User: The target is the bacterial transcriptional regulator MraZ, and the binder is a nanobody of 123 residues. Here are the two starting sequences.
Target, MraZ: MIFSGEYEHRIDTQGRIAIPARFKTAFTDGIVLGRAYDACVIAYTPEEWERAASEIAKQPATSATARRLARLTFAGAFSANLDRIGRVVIPQQLRDYADLIEDVVIIGTGRFIEIWSSAAWAEERQTLDTEASAIAESAPSTPTENEQANGFVRNHQSESGE
Starting nanobody: QVKLEESGGGSVQAGGSLRLSCAASGHIFRILRSGWFRQVPGKEREGVARIRSKSGYTWYADSVRDRFTISQDNAKNTVYLQMNSLKLEDTAIYYCTLLVPLEDLGGFPFPVWGQGTQVTVSS

A model of the two together, with the target as the first chain:
């Protein structure tokens, strides 16, 4: 499944959120909740968690940075199941990390979903709205860095509202 | 290593005011979000107030809304909690927390906690 869209929700006093109905079938075999590099919660399918976890576990054990990243990633990951009506409990540790108190936004990012506080998402959305215009203008032909070495580069840095 | 130092706690009569301060020291690139939590012994820790550093957006627990004010001085890496109209129920240990990016881990957000400061409200 490809996860897309924004969905405004609320977290209840027990720390539960409802997964958008269109996403529920992706999580029938479970859900893995973790910390993102942005101050939000990632929710993985079990399959996508295995892929992401495998990439971190491949890093050399002699790298202090790799060991610290593995600890932050794996110690902060929590396996759970949706309840019968499609809700999941977000652990207090993750709610405190991402400020998931009342109003939240669930977003699809392709391979997984992210759960943001509404305030944090409002800050991020302003940046993304600017970049979305630039991304849409370049989407048919935006080169990778390797392709940039072989061809022309289009620099579509949008003006931020700052 | 970031360290947090809370101050301004103590004893006050109901209806009084206190101002808590939380000064961050050490190598601080920036602060993403600041907050205050409190804990009554034997109860779960609860969020009191939070402020997002970039937007200035604030959140308050219903029990303290309109009585408490969170503010920040980003130049001093300090966050404040002004507590007015204090009630007996506000007696707790108050903890400061900051969310800071770890520079050596690609900016990974990491919560830092203070040791807590006691606030006691008496009748």
């Amino acid at each position: 499944m490809i996860f897309s869209g924004e969905y405004e929700h609320r977290i209840d006093t027990q720390g539960r959120i409802a997964i958008p109905a269109r996403f529920k079938t992706a999580f029938t075999d479970g859900i893995v909740l973790g910390r993102a590099y942005d101050a939000c919660v990632i929710a993985y399918t079990p399959e996508e968690w295995e892929r992401a976890a495998s990439e971190i576990a491949k890093q050399p054990a002699t790298s202090a940075t790799a060991r610290r990243l593995a600890r932050l990633t794996f110690a902060g990951a929590f396996s759970a199941n949706l309840d019968r009506i499609g809700r999941v409990v977000i652990p207090q540790q993750l709610r405190d990390y991402a400020d998931l108190i009342e109003d939240v936004v669930i977003i699809g990012t392709g391979r997984f979903i992210e759960i943001w506080s509404s305030a944090a998402w409002a800050e991020e959305r302003q940046t993304l709205d600017t970049e979305a215009s630039a991304i849409a203008e370049s989407a048919p032909s935006t080169p990778t860095e390797n392709e940039q070495a072989n061809g022309f580069v289009r620099n579509h840095q949008s003006e931020s509202g700052e | 290593q970031v360290k947090l130092e809370e101050s301004g706690g103590g004893s006050v009569q109901a209806g009084g005011s206190l101002r808590l301060s939380c000064a961050a020291s050490g190598h601080i690139f920036r602060i993403l979000r600041s907050g205050w939590f409190r804990q009554v012994p034997g109860k779960e820790r609860e969020g009191v107030a939070r402020i997002r550093s970039k937007s200035g957006y604030t959140w308050y627990a219903d029990s303290v809304r309109d009585r408490f004010t969170i503010s920040q001085d980003n130049a001093k890496n300090t966050v404040y909690l002004q507590m007015n109209s204090l009630k007996l129920e506000d007696t707790a240990i108050y903890y400061c927390t900051l969310l800071v990016p770890l520079e050596d881990l690609g900016g990974f957000p990491f919560p830092v906690w203070g040791q807590g400061t006691q606030v006691t409200v008496s009748s």
Where does the nanobody sit, and what holds it there?

Model: Every structure and every verdict here is computed; nothing has been measured, so whether any of these designs really binds is unknown. Numbers run sequentially along each chain, not in an antibody scheme. The modelled site on the target combines acidic residues (D96, D99, E102, E123), a greasy patch (Y37, A39, L69, L72, Y97) and a basic residue, R68. In the binder, R33 in CDR1 and R50 and R52 in CDR2 face the acids. In CDR3, D104 pairs with the target's R68, while L99, L105, F108, P109 and F110 cover the greasy patch and its edges.

User: True or false: relative to that starting design, R52→F/L99→I/P109→Y, one mutation in CDR2 and two in CDR3, would favor binding.

Model: False; it is predicted to disfavor binding, by a large margin, so the starting design stays the reference. Binder R52 forms salt bridges with the target's D99 and E123, L99 packs against Y97, and P109 packs against Y37, D38, A39 and Y97. The model finds no reliable placement for the three replacements. Phenylalanine has no charge to offer those acids, which may contribute, but the three effects can't be separated.

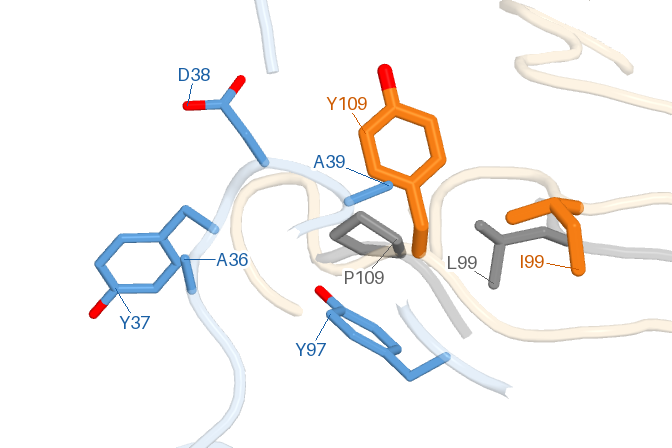
Binder mutations P109→Y and L99→I near target Y37, A39 and Y97, with the old side chains gray, the new ones orange and the target's residues blue. Dashes in these pictures mark polar contacts in a single prediction; the text counts only contacts that most of the models share.

User: How does the R33→I/P109→L variant, changing CDR1 and CDR3, compare with the best design so far in its affinity for the target?

Model: It is predicted to fall far short, and the reference is unchanged. Binder R33 hydrogen-bonds to the backbone of the target's D96 and forms a salt bridge with D99; P109 lies on the greasy patch. Neither new residue gets a dependable position in the model. Isoleucine can't replace arginine's charge, a plausible part of the loss, though P109→L may matter as much.

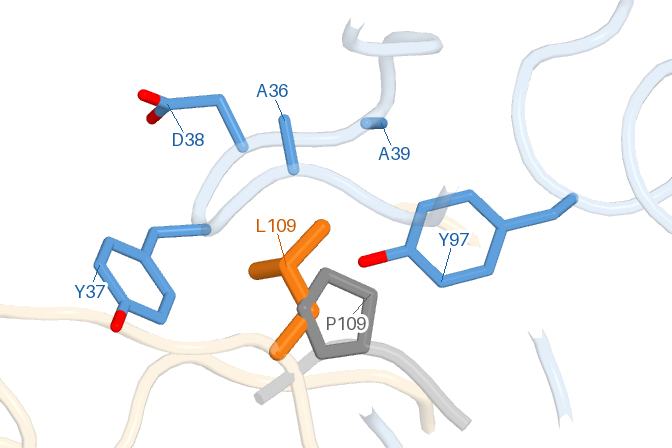
Binder mutation P109→L near target Y37, D38, A39 and Y97.

User: Is the R33→N/S55→T variant, with mutations in CDR1 and CDR2, predicted to bind the target more strongly?

Model: No, it is predicted to bind more weakly, and it is not carried forward. N33 keeps only a hydrogen bond to the target's D99, losing the salt bridge and the bond to the backbone of D96. T55 still hydrogen-bonds to E123 through its side chain, but the bond from the binder's own backbone is gone. Asparagine is neutral, so weaker attraction to the acidic D99 is a likely factor.

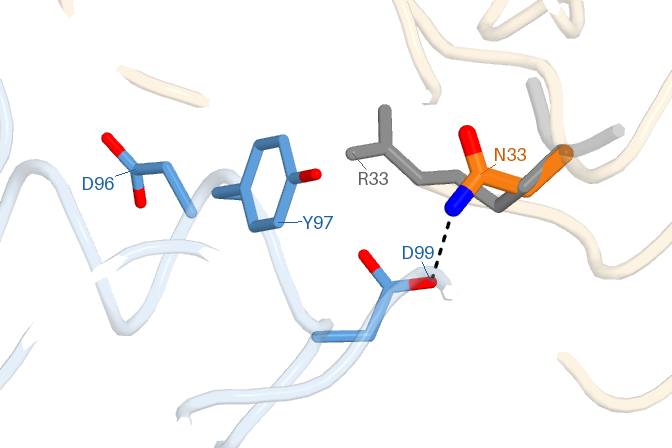
Binder mutation R33→N near target D96, Y97 and D99.

User: Should D104→L/G106→A, both in CDR3, be considered a gain-of-binding variant?

Model: No, it is predicted to lose binding, so the best design so far stands. D104 forms a salt bridge with the target's R68, whereas G106 makes only slight contact with Y37. The modelled positions of both new residues are too uncertain to read. Leucine has no charge to pair with R68, which may explain part of the drop.

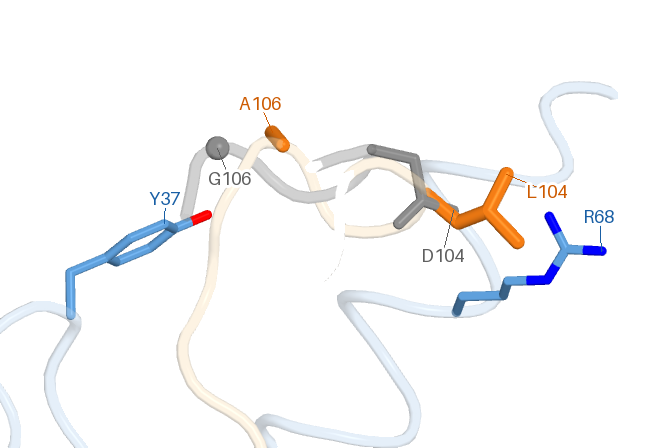
Binder mutations D104→L and G106→A near target Y37 and R68.

User: How does R33→N/S55→Y/P109→Y, one mutation in each CDR, change affinity for the target?

Model: It probably lowers it, and by a lot; the reference doesn't move. The originals are R33 at the target's D96 and D99, S55 hydrogen-bonded to E123, and P109 on the greasy patch. No trustworthy contacts emerge for the replacements. Tyrosine is much bulkier than serine or proline, so crowding is possible, but nothing here isolates one mutation.

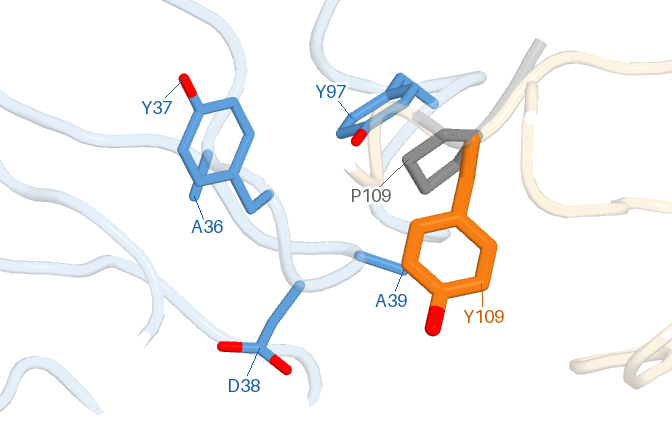
Binder mutation P109→Y near target Y37, D38, A39 and Y97.

User: True or false: relative to the best design so far, V100→A/D104→G in CDR3 would favor binding.

Model: False; the prediction is weaker binding, and the variant is dropped. V100 has no steady contact with the target, while D104 pairs with R68. The model can't place either new residue with confidence. Glycine has no side chain to carry a charge, so losing the partner for R68 is the likelier reason, though V100→A came along with it.

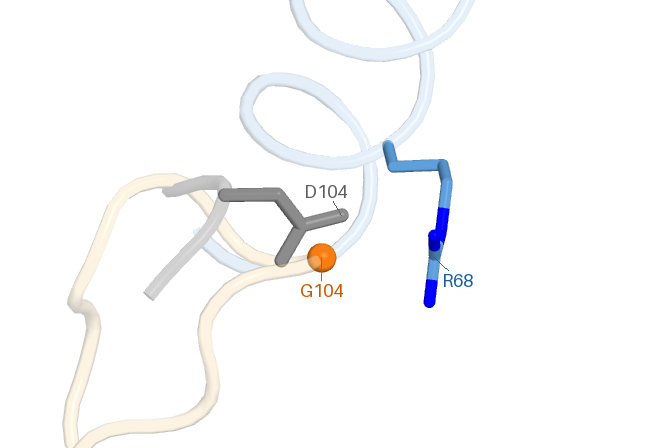
Binder mutation D104→G near target R68.

User: How does the Y57→H/G106→Q/F110→L variant, one mutation in CDR2 and two in CDR3, compare with the best design so far in affinity?

Model: It is predicted to outperform it, and it becomes the new reference. H57 still packs on the target's A119, and L110 still packs on L72. Q106 now packs on T65 and L69, where glycine made only slight contact with Y37. Nearby, the backbone of D104 gains a hydrogen bond to T65, and L105 and F108 reach L69. Glutamine's longer side chain plausibly helps, but the three mutations came together.

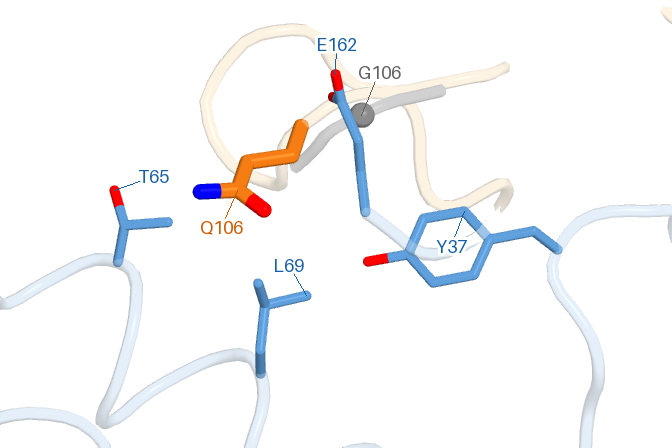
Binder mutation G106→Q near target Y37, T65 and L69.

User: Is the L32→H/L99→Q/P109→I variant, built on that new reference, predicted to bind more strongly?

Model: No, it is predicted to bind far more weakly, so the reference holds. L32 makes slight contact with the target's A39, L99 packs on Y97, and P109 packs on Y37 and Y97. The replacements have no settled pose. Histidine and glutamine bring polarity to greasy surroundings, a possible cause; P109→I could also contribute, since isoleucine lacks proline's rigid ring.

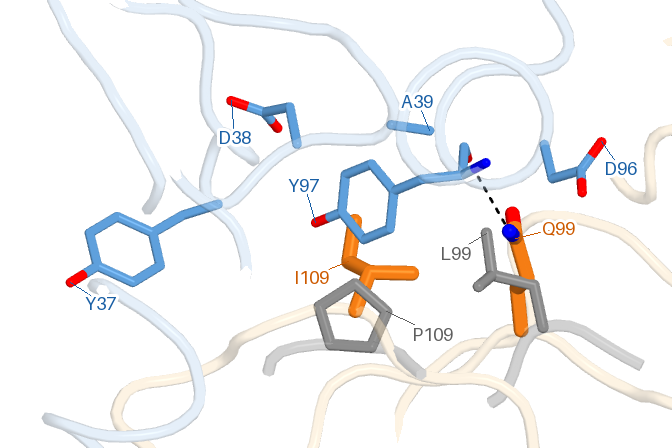
Binder mutations P109→I and L99→Q near target Y37, A39 and Y97.

User: Should S53→T/L110→V, in CDR2 and CDR3, be considered a gain-of-binding variant?

Model: Yes, it is predicted to gain binding, and the gain is large; both mutations are carried forward. The contacts don't explain it. Neither S53 nor T53 touches the target steadily, and V110 gives up the packing that L110 had on L72.

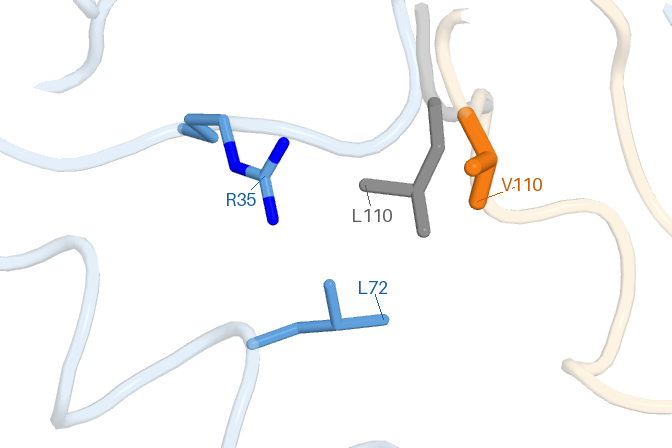
Binder mutation L110→V near target R35 and L72.

User: How does R52→Y/W59→V, both in CDR2, change affinity relative to this updated design?

Model: It probably lowers it sharply, so the variant is set aside. Y52 hydrogen-bonds to the target's D99 and S117 and packs on A119, A120 and E123, but the salt bridges from R52 to D99 and E123 disappear. V59 loses W59's packing on I101. R33 also loses its salt bridge with D99. Swapping charge for neutral contacts is a reasonable explanation, with the smaller V59 as a possible second one.

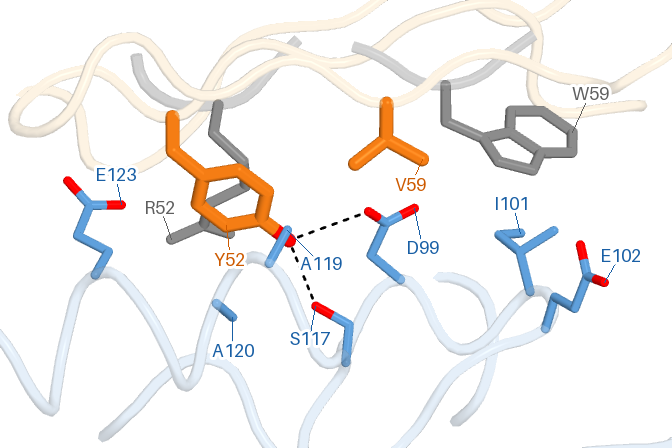
Binder mutations R52→Y and W59→V near target D99, I101, A119 and E123.

User: True or false: relative to the best design so far, F29→I/S55→L, in CDR1 and CDR2, would favor binding.

Model: False; it is predicted to disfavor binding, and the reference is kept. Residue 29 has no steady target contact before or after. L55 packs on the target's A122 and E123 and keeps the backbone hydrogen bond to E123, but S55's side-chain hydrogen bond is lost. Leucine can't form that bond, which may outweigh its extra packing.

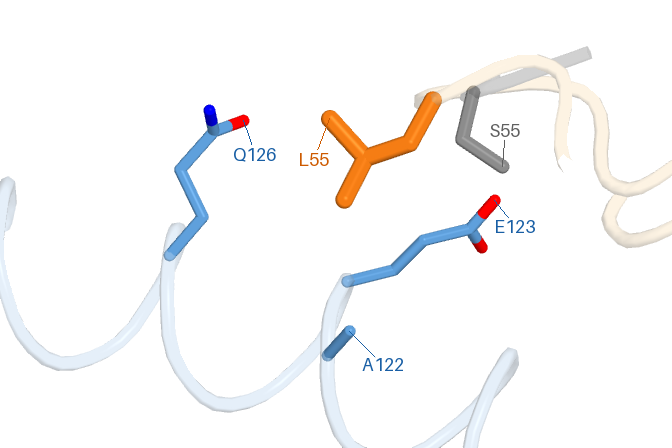
Binder mutation S55→L near target A122, E123 and Q126.

User: How does the L99→F/E103→T variant, with both mutations in CDR3, compare with the reference in affinity?

Model: It is predicted to fall short, so nothing is carried forward. F99 packs on the target's A39 as well as Y97, and residue 103 has no steady contact either way. Yet R33 loses its salt bridge with D99, and R50 loses its hydrogen bond to the backbone of D96. The larger phenylalanine may disturb those neighbors, though E103→T can't be excluded.

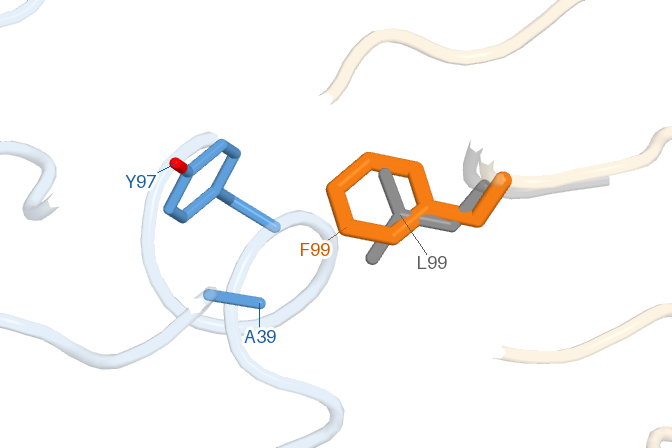
Binder mutation L99→F near target A39 and Y97.

User: Is the R30→N/R33→K variant, with both mutations in CDR1, predicted to bind the target more strongly?

Model: No, it is predicted to bind much more weakly, and the best design so far remains. K33 keeps the salt bridge with the target's D99 and hydrogen-bonds to the backbone of D96 and Y97; residue 30 has no steady contact before or after. R50 does lose its bond to the backbone of D96 and its packing on I101, but the contacts don't fully account for so large a drop.

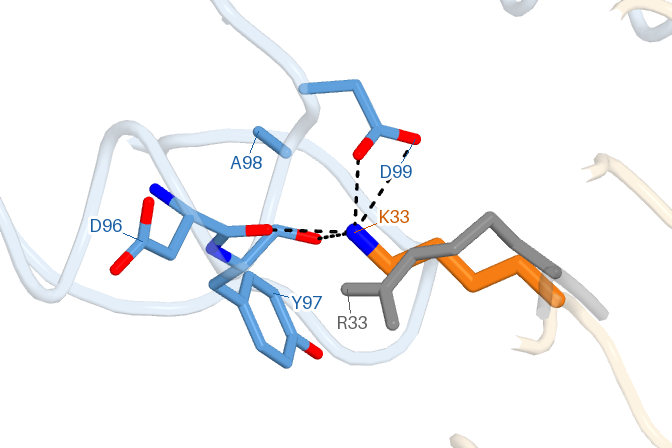
Binder mutation R33→K near target D96, Y97 and D99.

User: Should F29→Y/R50→Q/R52→K, one mutation in CDR1 and two in CDR2, be considered a gain-of-binding variant?

Model: No, it is predicted to lose much of its binding, and it goes no further. R50 forms salt bridges with the target's D96 and D99, and R52 with D99 and E123. The model offers no firm pose for the new residues. Glutamine is neutral, so losing R50's charge is a sensible suspect, but the mutations aren't separated.

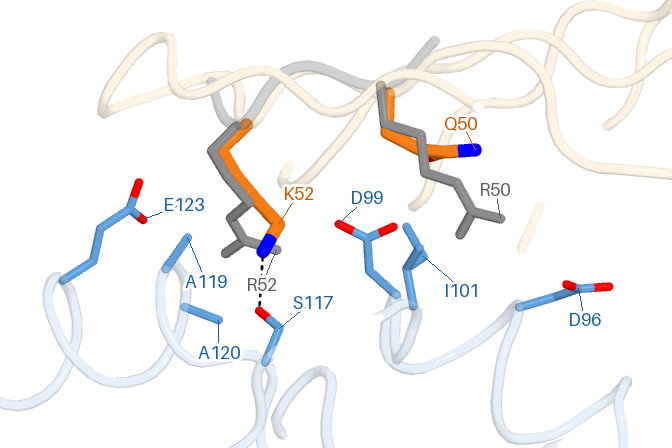
Binder mutations R52→K and R50→Q near target D96, D99 and E123.

User: How does R33→Y/Q106→G, in CDR1 and CDR3, change affinity for the target?

Model: It probably lowers it greatly, so R33 and Q106 both stay. Y33 hydrogen-bonds to the backbone of the target's D96 and Y97 but has no salt bridge with D99. G106 gives up the packing on L69, and D104's backbone bond to T65 goes too. Lost charge at 33 and lost side-chain contact at 106 may both contribute.

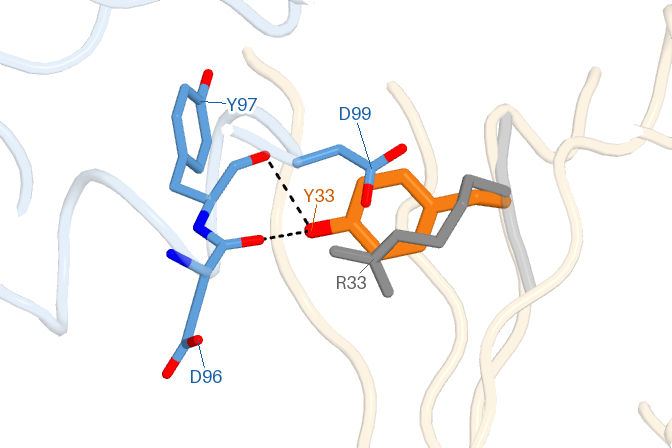
Binder mutation R33→Y near target D96, Y97 and D99.

User: True or false: relative to the best design so far, F29→L/L32→I, both in CDR1, would favor binding.

Model: True, as predicted, and this variant becomes the new reference. I32 packs on the target's A39, which L32 only grazed. Residue 29 has no steady contact in either form. Isoleucine's differently branched side chain may suit that small greasy spot better, although F29→L can't be ruled out as a contributor.

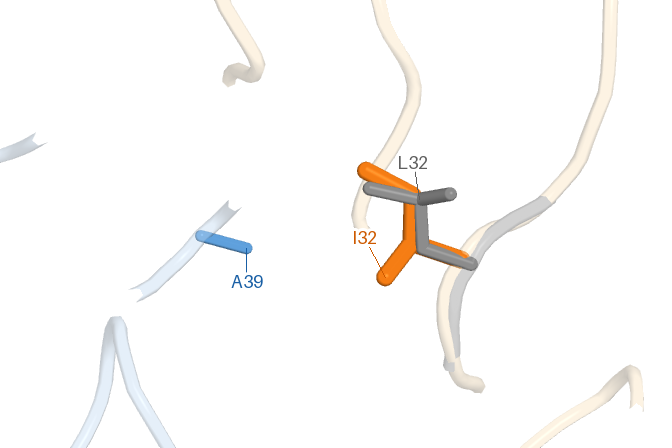
Binder mutation L32→I near target A39.

User: How does the R33→V/F108→L/P109→L variant, spanning CDR1 and CDR3, compare with that design in affinity?

Model: It is predicted to fall far short and is not adopted. V33 has no steady target contact, and R52 loses its salt bridge with D99. L108 keeps Y37 and L72 but drops R35 and L69. L109 still packs on the greasy patch, and its backbone bonds to R35, so contact there doesn't rescue the design. Losing the charge at 33 is a likely contributor.

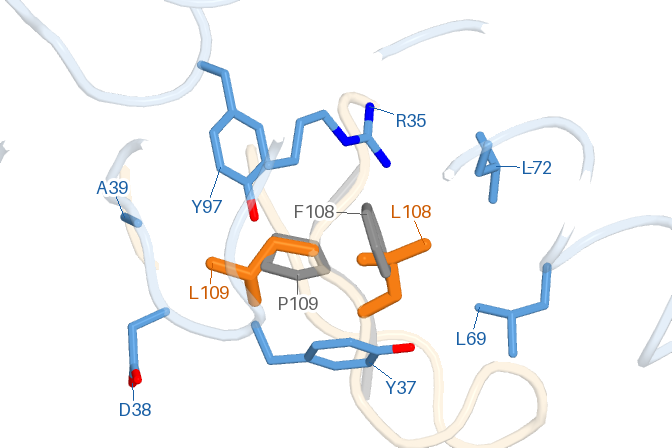
Binder mutations F108→L and P109→L near target R35, Y37, L69 and L72.

User: Which design is the best overall, then?

Model: It is the F29→L/L32→I variant, which also carries Y57→H, G106→Q, S53→T and L110→V. It is predicted to bind far more strongly than the starting design, with a confidently modelled interface.
Final nanobody: QVKLEESGGGSVQAGGSLRLSCAASGHILRIIRSGWFRQVPGKEREGVARIRTKSGHTWYADSVRDRFTISQDNAKNTVYLQMNSLKLEDTAIYYCTLLVPLEDLQGFPVPVWGQGTQVTVSS

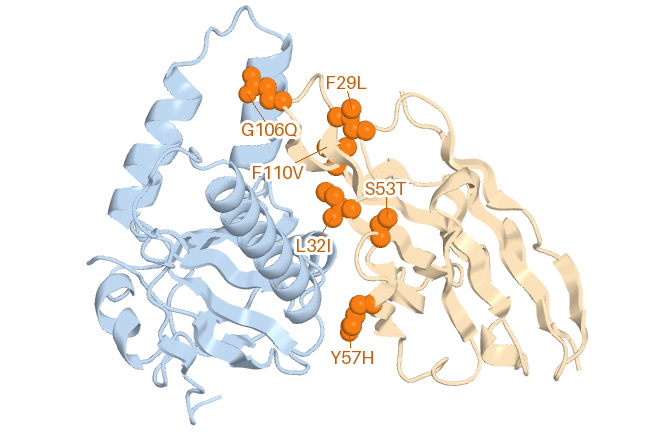
The whole final complex, with the target pale blue, the binder pale orange, and the side chains that differ from the start shown as orange spheres.

User: What does this target want from a binder?

Model: The predictions favor positive charge facing the target's acids: arginine at 33, 50 and 52, reaching D96, D99 and E123. Every variant that changes one of them is predicted to be weaker, even with lysine at 33 or 52, so charge alone may not be enough. At 55, a small serine bonded to E123 is favored over threonine, tyrosine or leucine. In CDR3, the predictions favor an acid at 104 for R68, leucine at 99 by Y97, and proline at 109 on the greasy patch; F108 spans that patch too, though its one replacement came with others. Glutamine at 106 and isoleucine at 32 add contacts in improved variants, while the benefit of the set with T53 and V110 remains unexplained. What to avoid is neutralizing the arginines or D104, putting polar residues at 99, or replacing P109. Since every variant combined mutations, these are leanings for each position, not proofs.